# Mutations in a nanobody against a Bordetella RND transporter

The target was an RND transporter from Bordetella, possibly a single domain of it.

Target sequence: MGFSRKLGSTFAMTTAMAVVSLATPMAFAQQASASGEVRRIDPAAGTVTIKHDAIAALDLPAMTLVYQAEPKLLADIKAGDKVSFTATRKDGRYIVTAISK

Starting nanobody, numbered sequentially like the target: EVQLVESGGGLVQAGGSLRLFCAASGFTLGNRPSAWLRQAPGKRREWVALIEDDGSTSYADSVKDRFTISRDNAKNTVSLQMNSLKPEDTAIYFCARLRSDNRFLWGQGTQVTVSS

Backbone model:
Amino acid sequence: MGFSRKLGSTFAMTTAMAVVSLATPMAFAQQASASGEVRRIDPAAGTVTIKHDAIAALDLPAMTLVYQAEPKLLADIKAGDKVSFTATRKDGRYIVTAISK
Amino acid sequence: EVQLVESGGGLVQAGGSLRLFCAASGFTLGNRPSAWLRQAPGKRREWVALIEDDGSTSYADSVKDRFTISRDNAKNTVSLQMNSLKPEDTAIYFCARLRSDNRFLWGQGTQVTVSS
Repeated sequence: MGFSRKLGSTFAMTTAMAVVSLATPMAFAQQASASGEVRRIDPAAGTVTIKHDAIAALDLPAMTLVYQAEPKLLADIKAGDKVSFTATRKDGRYIVTAISK
Repeated sequence: EVQLVESGGGLVQAGGSLRLFCAASGFTLGNRPSAWLRQAPGKRREWVALIEDDGSTSYADSVKDRFTISRDNAKNTVSLQMNSLKPEDTAIYFCARLRSDNRFLWGQGTQVTVSS
């Protein structure tokens, strides 16, 4: 979804900007940052298994969970690495959108 | 039809105990992670207890040492033993199970009411 179709932004700009509360009440509201330890990586499947602290914004307890991730995000990540990551929930699935050691 | 069905809820006096059961229908629970959550009136649903695939367990701080999650694969159930119940434990309790497609399946919930 392109960010630029925010209706309000344009009006607040009326100059006009709007929406910056652009904030859209979209799935992006369920994005959160967390910390954890990588337990397993499967680059071919595009998954990473992370034992992480609770993530209240995603309604997750402290647990070990398999996340989907673009393979390029996982290029420098290995099992045993302690990581910080950003994740979202979409259609009931959990996706890492950013991850670093 | 694949579903989780909770039972064992009810009314109990503070200090009492209840045991909740969650039965899987249409599939086998196996060793995939299972959990109990609760939702008190006007509050967000919160995680209460989790049992992971290796049998390790974890609990919310508010229930630690009072609640115990267990899995019985022979009966295809997960249970929650709740001791030393307090009025603040009043909630609808849901069981949840992580499916093979990595989504949580939720039950319909069972009401627990703790009177003072």

Nothing was tested at the bench; all structures and effects on binding are model predictions.

## The CDR3 loop

Step 1 was S100->P, at a CDR3 serine with no lasting target contact. Predicted affinity stayed about level with the starting design, which remained the parent sequence. Proline made no lasting contact either, and the loop apparently tolerated its rigid backbone without profiting from it.

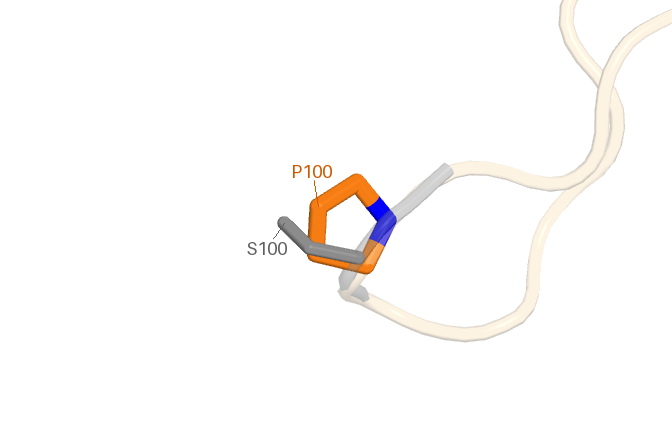
S100->P, with the old binder overlaid on the new pose and no target residue near enough to draw; close-ups show old side chains in gray, new ones in orange and target residues in blue. In every panel, a dashed line is a polar contact in that particular model; the description keeps to bonds found in a majority of the models.

Step 2 was F104->M, replacing a CDR3 ring that lay against the target's M63 and Y94. Modelled binding was judged better, and the variant became the parent sequence. M104 kept Y94, left M63 and formed a backbone-to-backbone hydrogen bond with target G92. Framework W47 lost its packing with target D59 and L60 and its hydrogen bond to the D59 backbone. The slimmer, flexible methionine may have let the loop settle against G92.

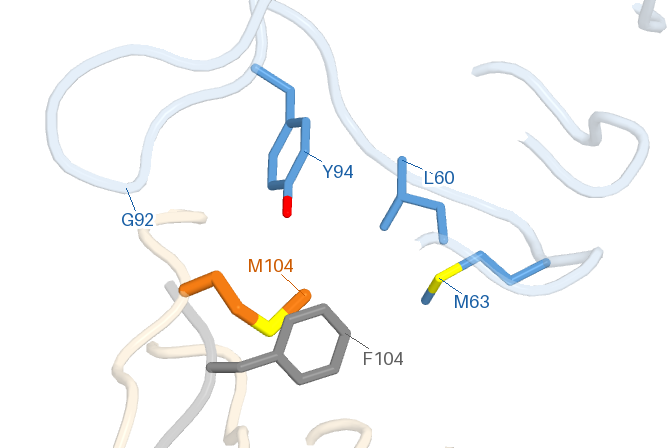
F104->M beside target L60, M63, G92 and Y94.

Step 3, D101->S, changed a CDR3 residue whose backbone hydrogen-bonded to target R93. The binder was then predicted to bind far more weakly, and the mutation was dropped. It could not be placed reliably on the target. Serine retains the backbone groups, so the aspartate side chain probably mattered, through its charge or by shaping the loop.

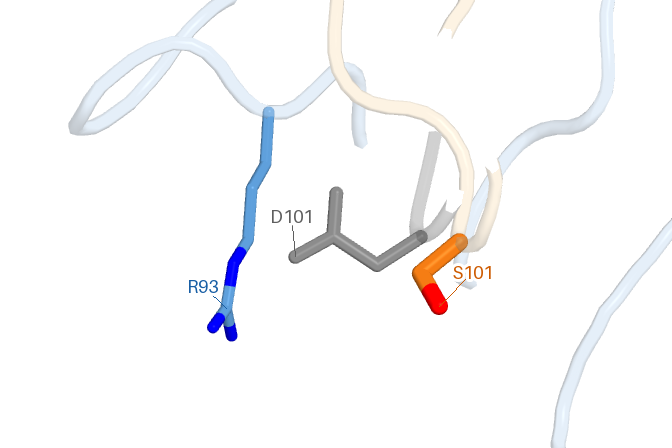
D101->S beside target R93.

Step 4 was D101->M, at the same partner of target R93. Computed affinity fell far below that of the parent sequence, and D101 stayed. The docking was again uncertain. Neither a small polar nor a long hydrophobic side chain had substituted for aspartate, consistent with a role for the carboxylate near the arginine.

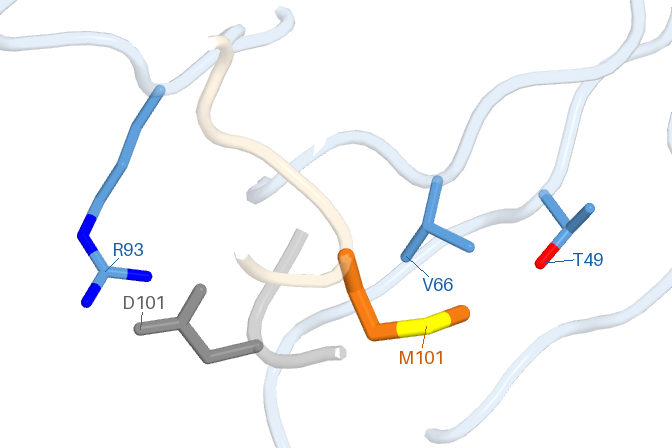
D101->M, overlaid on the earlier pose, with target T49, V66 and R93.

## CDR2 and CDR3 along target P61 to V66

Step 5, L50->F, enlarged a CDR2 side chain resting on the target's P61 and M63. Predicted binding was judged roughly equivalent to that of the parent sequence, so leucine was retained. F50 touched the same residues, suggesting that this nonpolar patch had room for a ring but offered it nothing extra.

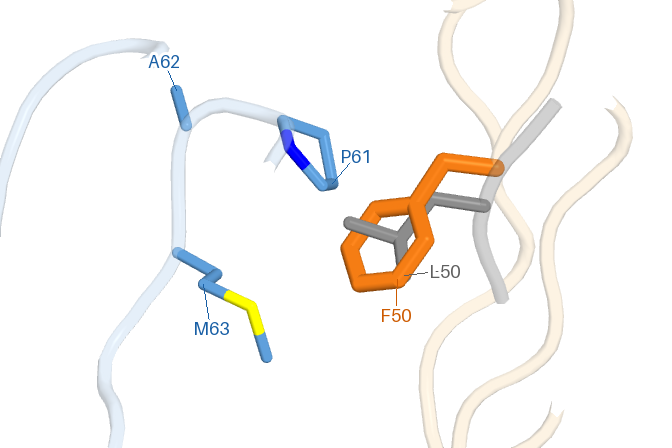
L50->F beside target P61, A62 and M63.

Step 6 was N102->S, shortening the CDR3 residue that sat against target V66. The variant was expected to bind much more weakly and was set aside. No dependable binding geometry emerged. Serine may have been too short to cover V66, and it lacked the amide of N102, a residue that had hydrogen-bonded to the V66 backbone in the starting design.

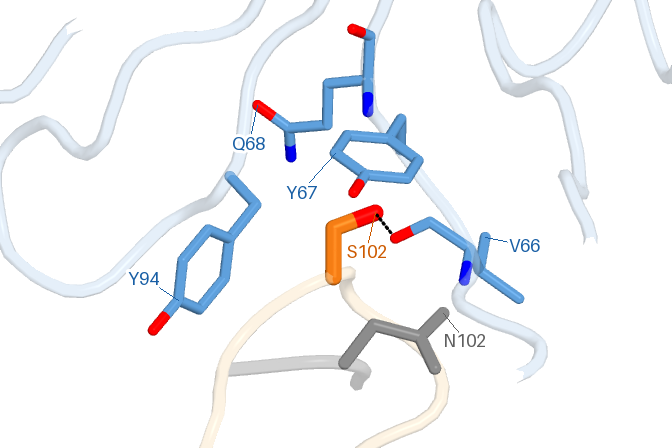
N102->S with target V66, Y67, Q68 and Y94.

## The contacts with target G92 to Y94, and nearby CDR2

Step 7, M104->W, put a large ring system where methionine touched target Y94 and shared a backbone hydrogen bond with G92. Predicted affinity fell, and the parent sequence stood. The variant's position on the target was unresolved. As methionine had also outranked phenylalanine, aromatic bulk seemed a poorer fit here.

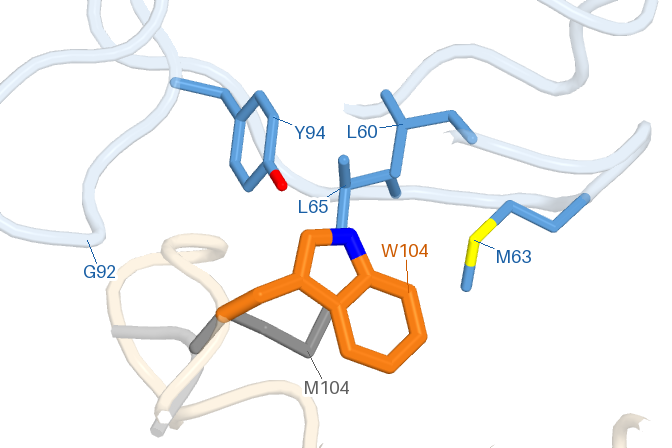
M104->W, overlaid on the earlier pose, with target L60, M63, L65, G92 and Y94.

Step 8 combined E52->L/R103->H. E52, in CDR2, only grazed target M63 and T64, while R103, in CDR3, lay against G92 and the similarly charged R93. Modelled binding was judged far worse, and neither mutation was kept. There was no trustworthy complex to inspect. Removing the polar group at 52 or shortening the reach of 103 could each have hurt, and the effects could not be separated.

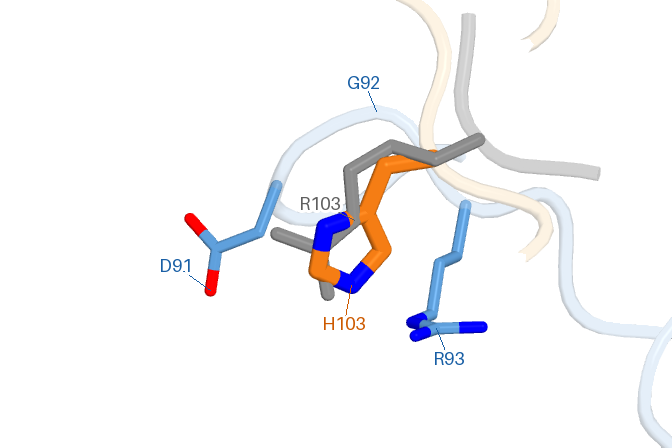
R103->H from the E52->L/R103->H pair, overlaid on the earlier pose, with target D91, G92 and R93.

Step 9 was M104->P, again at the contact with target G92 and Y94. The binder was predicted to bind far more weakly, with no well-defined placement, and methionine stayed. Proline has no backbone NH and restricts the chain, so it plausibly disrupted the pairing with G92, besides offering less reach toward Y94.

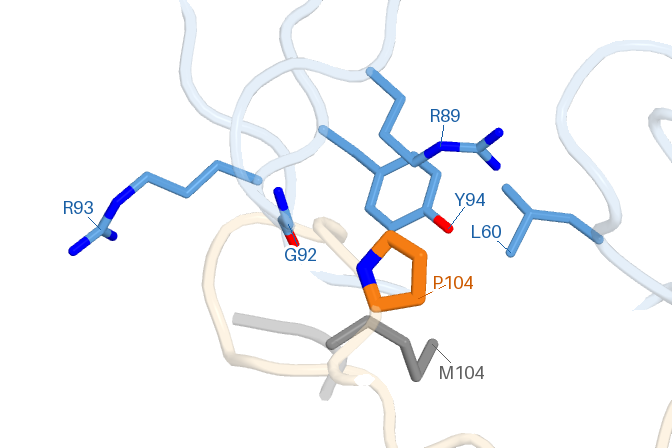
M104->P, overlaid on the earlier pose, with target L60, R89, G92, R93 and Y94.

Step 10, R103->K, changed the residue lying against target G92 and R93, where two positive charges met. Predicted affinity rose, and this became the parent sequence. K103 kept both contacts, and its charge no longer sat as close to R93, although the binder's R99 now approached that arginine. Lysine's smaller tip may have fitted more easily; repulsion seemed to have moved rather than vanished.

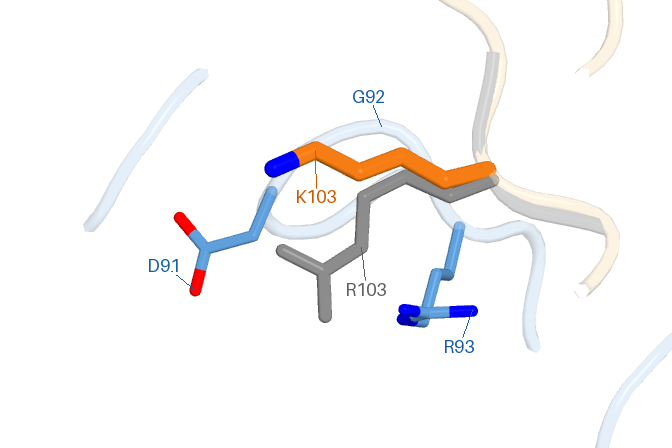
R103->K beside target D91, G92 and R93.

Step 11 repeated D101->S in the new parent sequence, where D101 made a salt bridge to target R93 as well as the backbone hydrogen bond. Computed binding was judged far worse, and aspartate was retained. The variant again had no reliable docking. Serine could not form the salt bridge, and its loss may have left the positive charges around R93 unbalanced.

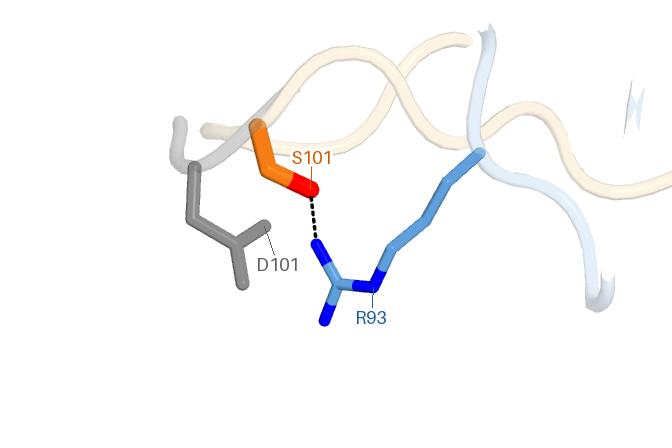
D101->S in the K103 background, beside target R93.

## The P61 and M63 patch, and the charges near R93

Step 12 was L50->V, at the CDR2 leucine that now touched target P61. The variant was expected to bind far more weakly and was not carried forward. Its orientation on the target was uncertain. Since phenylalanine had been tolerated earlier, the short, beta-branched valine probably could not reach the nonpolar surface.

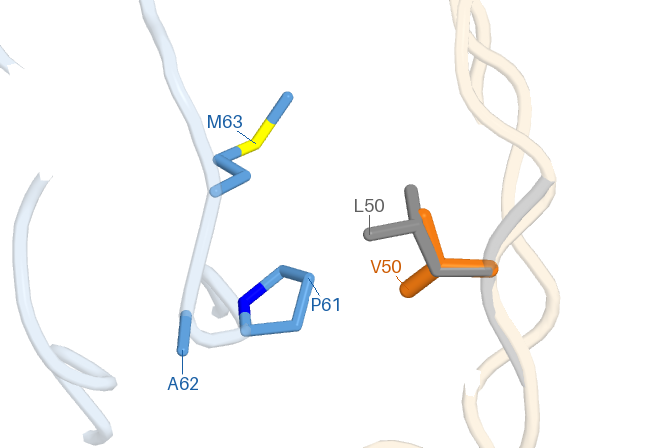
L50->V, overlaid on the earlier pose, with target P61, A62 and M63.

Step 13 paired P33->A/R99->D. P33, in CDR1, rested on target M63, and R99, in CDR3, held a positive charge near target R93. Predicted affinity rose, and both mutations entered the parent sequence.

A33 only brushed M63, and D99 made no persistent contact. In CDR2, L50 and E52 now pressed against M63, and E52 hydrogen-bonded to the target's T64 backbone, while D101 lost its hydrogen bond and salt bridge to R93. Alanine may have made room for CDR2, and the charge reversal may have eased repulsion, but neither mutation was tried alone.

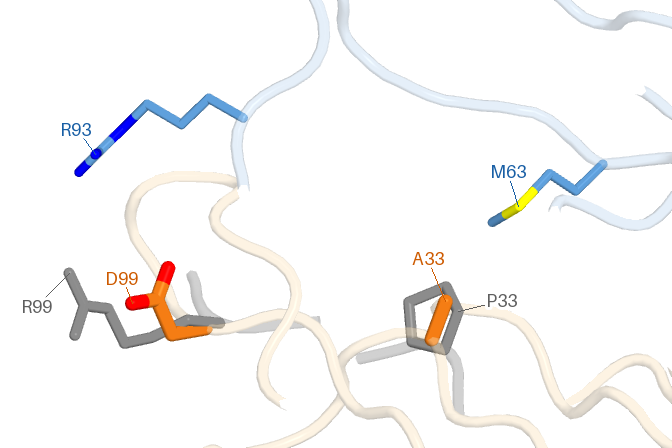
P33->A/R99->D with target M63 and R93.

## CDR3 against target L65, V66 and G92 to Y94

Step 14, N102->L, replaced the asparagine on target V66 with a nonpolar residue of similar size. Modelled binding was judged far worse, and the mutation was discarded. The binder adopted a different pose, with L102 against target T47 and Q68. Together with the serine result, this suggested that both asparagine's shape and its polarity helped position the loop.

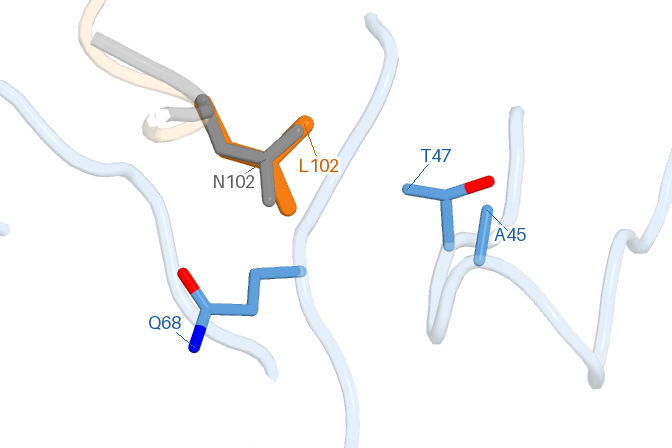
N102->L, with the old binder overlaid on the new pose, beside target A45, T47 and Q68.

Step 15 was K103->Y. The lysine lay against target G92 and R93, and in this parent sequence its charge was close to that of R93. The variant was predicted to bind much more weakly, so lysine stayed. No convincing complex was obtained. Removing the like charge was evidently not enough, and a rigid ring may have fitted this target loop less well than a flexible chain.

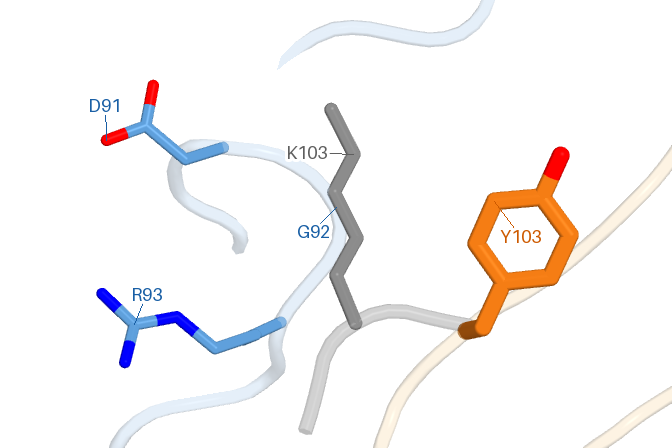
K103->Y beside target D91, G92 and R93.

Step 16 revisited M104->W, with methionine still touching target Y94 and paired with the G92 backbone. Computed affinity fell relative to the parent sequence, which was kept. W104 contacted M63 and Y94 and hydrogen-bonded to Y94, but the G92 bond was gone. The binder's W47 gained a hydrogen bond to target D59, while its L37 and W106 left D59 and L50 left P61. The large ring probably shifted the binder, costing more than its new contacts returned.

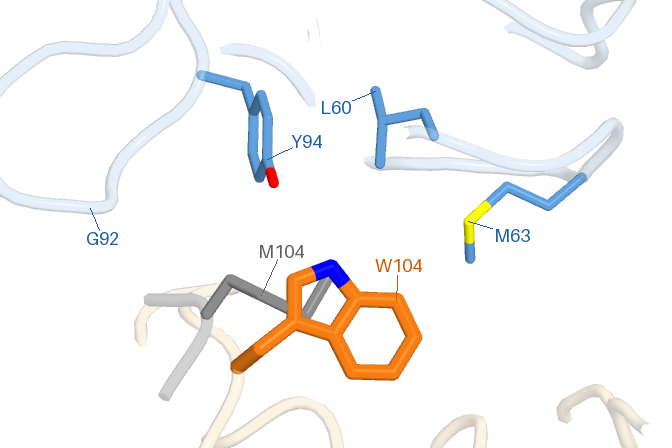
M104->W beside target L60, M63, G92 and Y94.

Step 17, L98->G, removed the CDR3 side chain that met target L65. Predicted binding was judged far worse, and leucine was retained. The binder could not be located with any certainty. Glycine would have both erased a hydrophobic contact and loosened the base of the loop, and either could account for the drop.

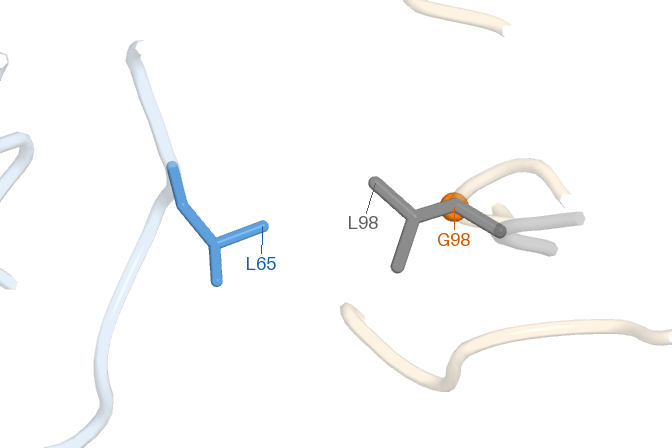
L98->G beside target L65.

Step 18 combined N102->Q/K103->R, at the residues touching target V66 and target G92 and R93, respectively. The variant was expected to bind far more weakly, and the parent sequence was unchanged. Q102 and R103 kept those contacts, the like charges stayed close, and D101 regained its backbone hydrogen bond to R93, so the contacts did not explain the loss. Earlier steps had favored lysine at 103 and asparagine at 102, but neither mutation was isolated here.

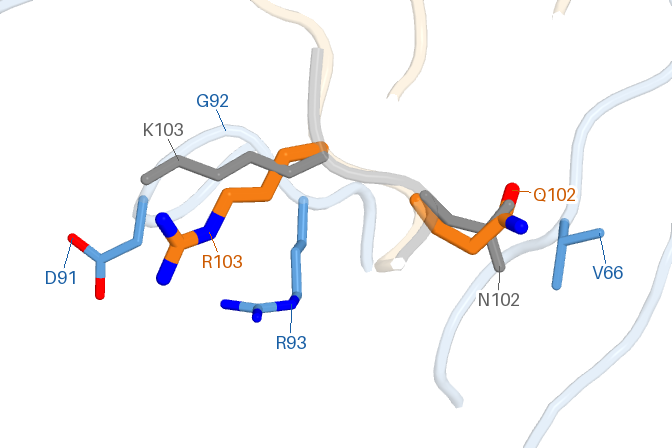
N102->Q/K103->R with target V66, D91, G92 and R93.

## The whole interface

The best design came from step 13 and carried P33->A/R99->D/R103->K/F104->M. Its predicted binding was far better than that of the starting nanobody, with moderate confidence in the modelled interface.

Final sequence: EVQLVESGGGLVQAGGSLRLFCAASGFTLGNRASAWLRQAPGKRREWVALIEDDGSTSYADSVKDRFTISRDNAKNTVSLQMNSLKPEDTAIYFCARLDSDNKMLWGQGTQVTVSS

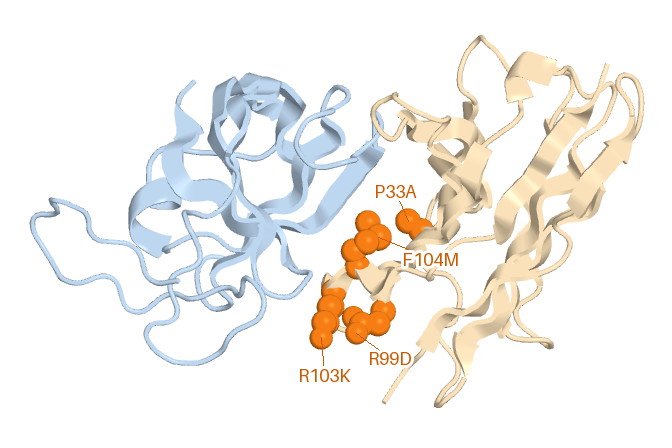
The final complex, with the target in pale blue, the binder in pale orange and side chains that differ from the start as orange spheres.

The predictions favored hydrophobic cover for the target's P61, M63 and L65. Binder position 50 accepted leucine or phenylalanine but not valine, and position 98 did far better with leucine than glycine. Beside them, E52 hydrogen-bonded to the target's T64 backbone. Framework L37, R45 and W106 surrounded target D59, with R45 forming a salt bridge, and W47 rested on P61, though none of these framework residues was mutated.

In CDR3, the predictions favored asparagine at 102 against target V66, and flexible, unbranched side chains along target G92 to Y94: lysine at 103, and methionine at 104 with its backbone bonded to G92. Aspartate was preferred at 101 whenever it was challenged, although its contacts with R93 were absent from the final model. Alanine at 33 and aspartate at 99 were favored as a pair. The changes to avoid, on these predictions, were shortening 50 or 98, neutralizing 101, serine or leucine at 102, tyrosine at 103, and aromatic rings or proline at 104.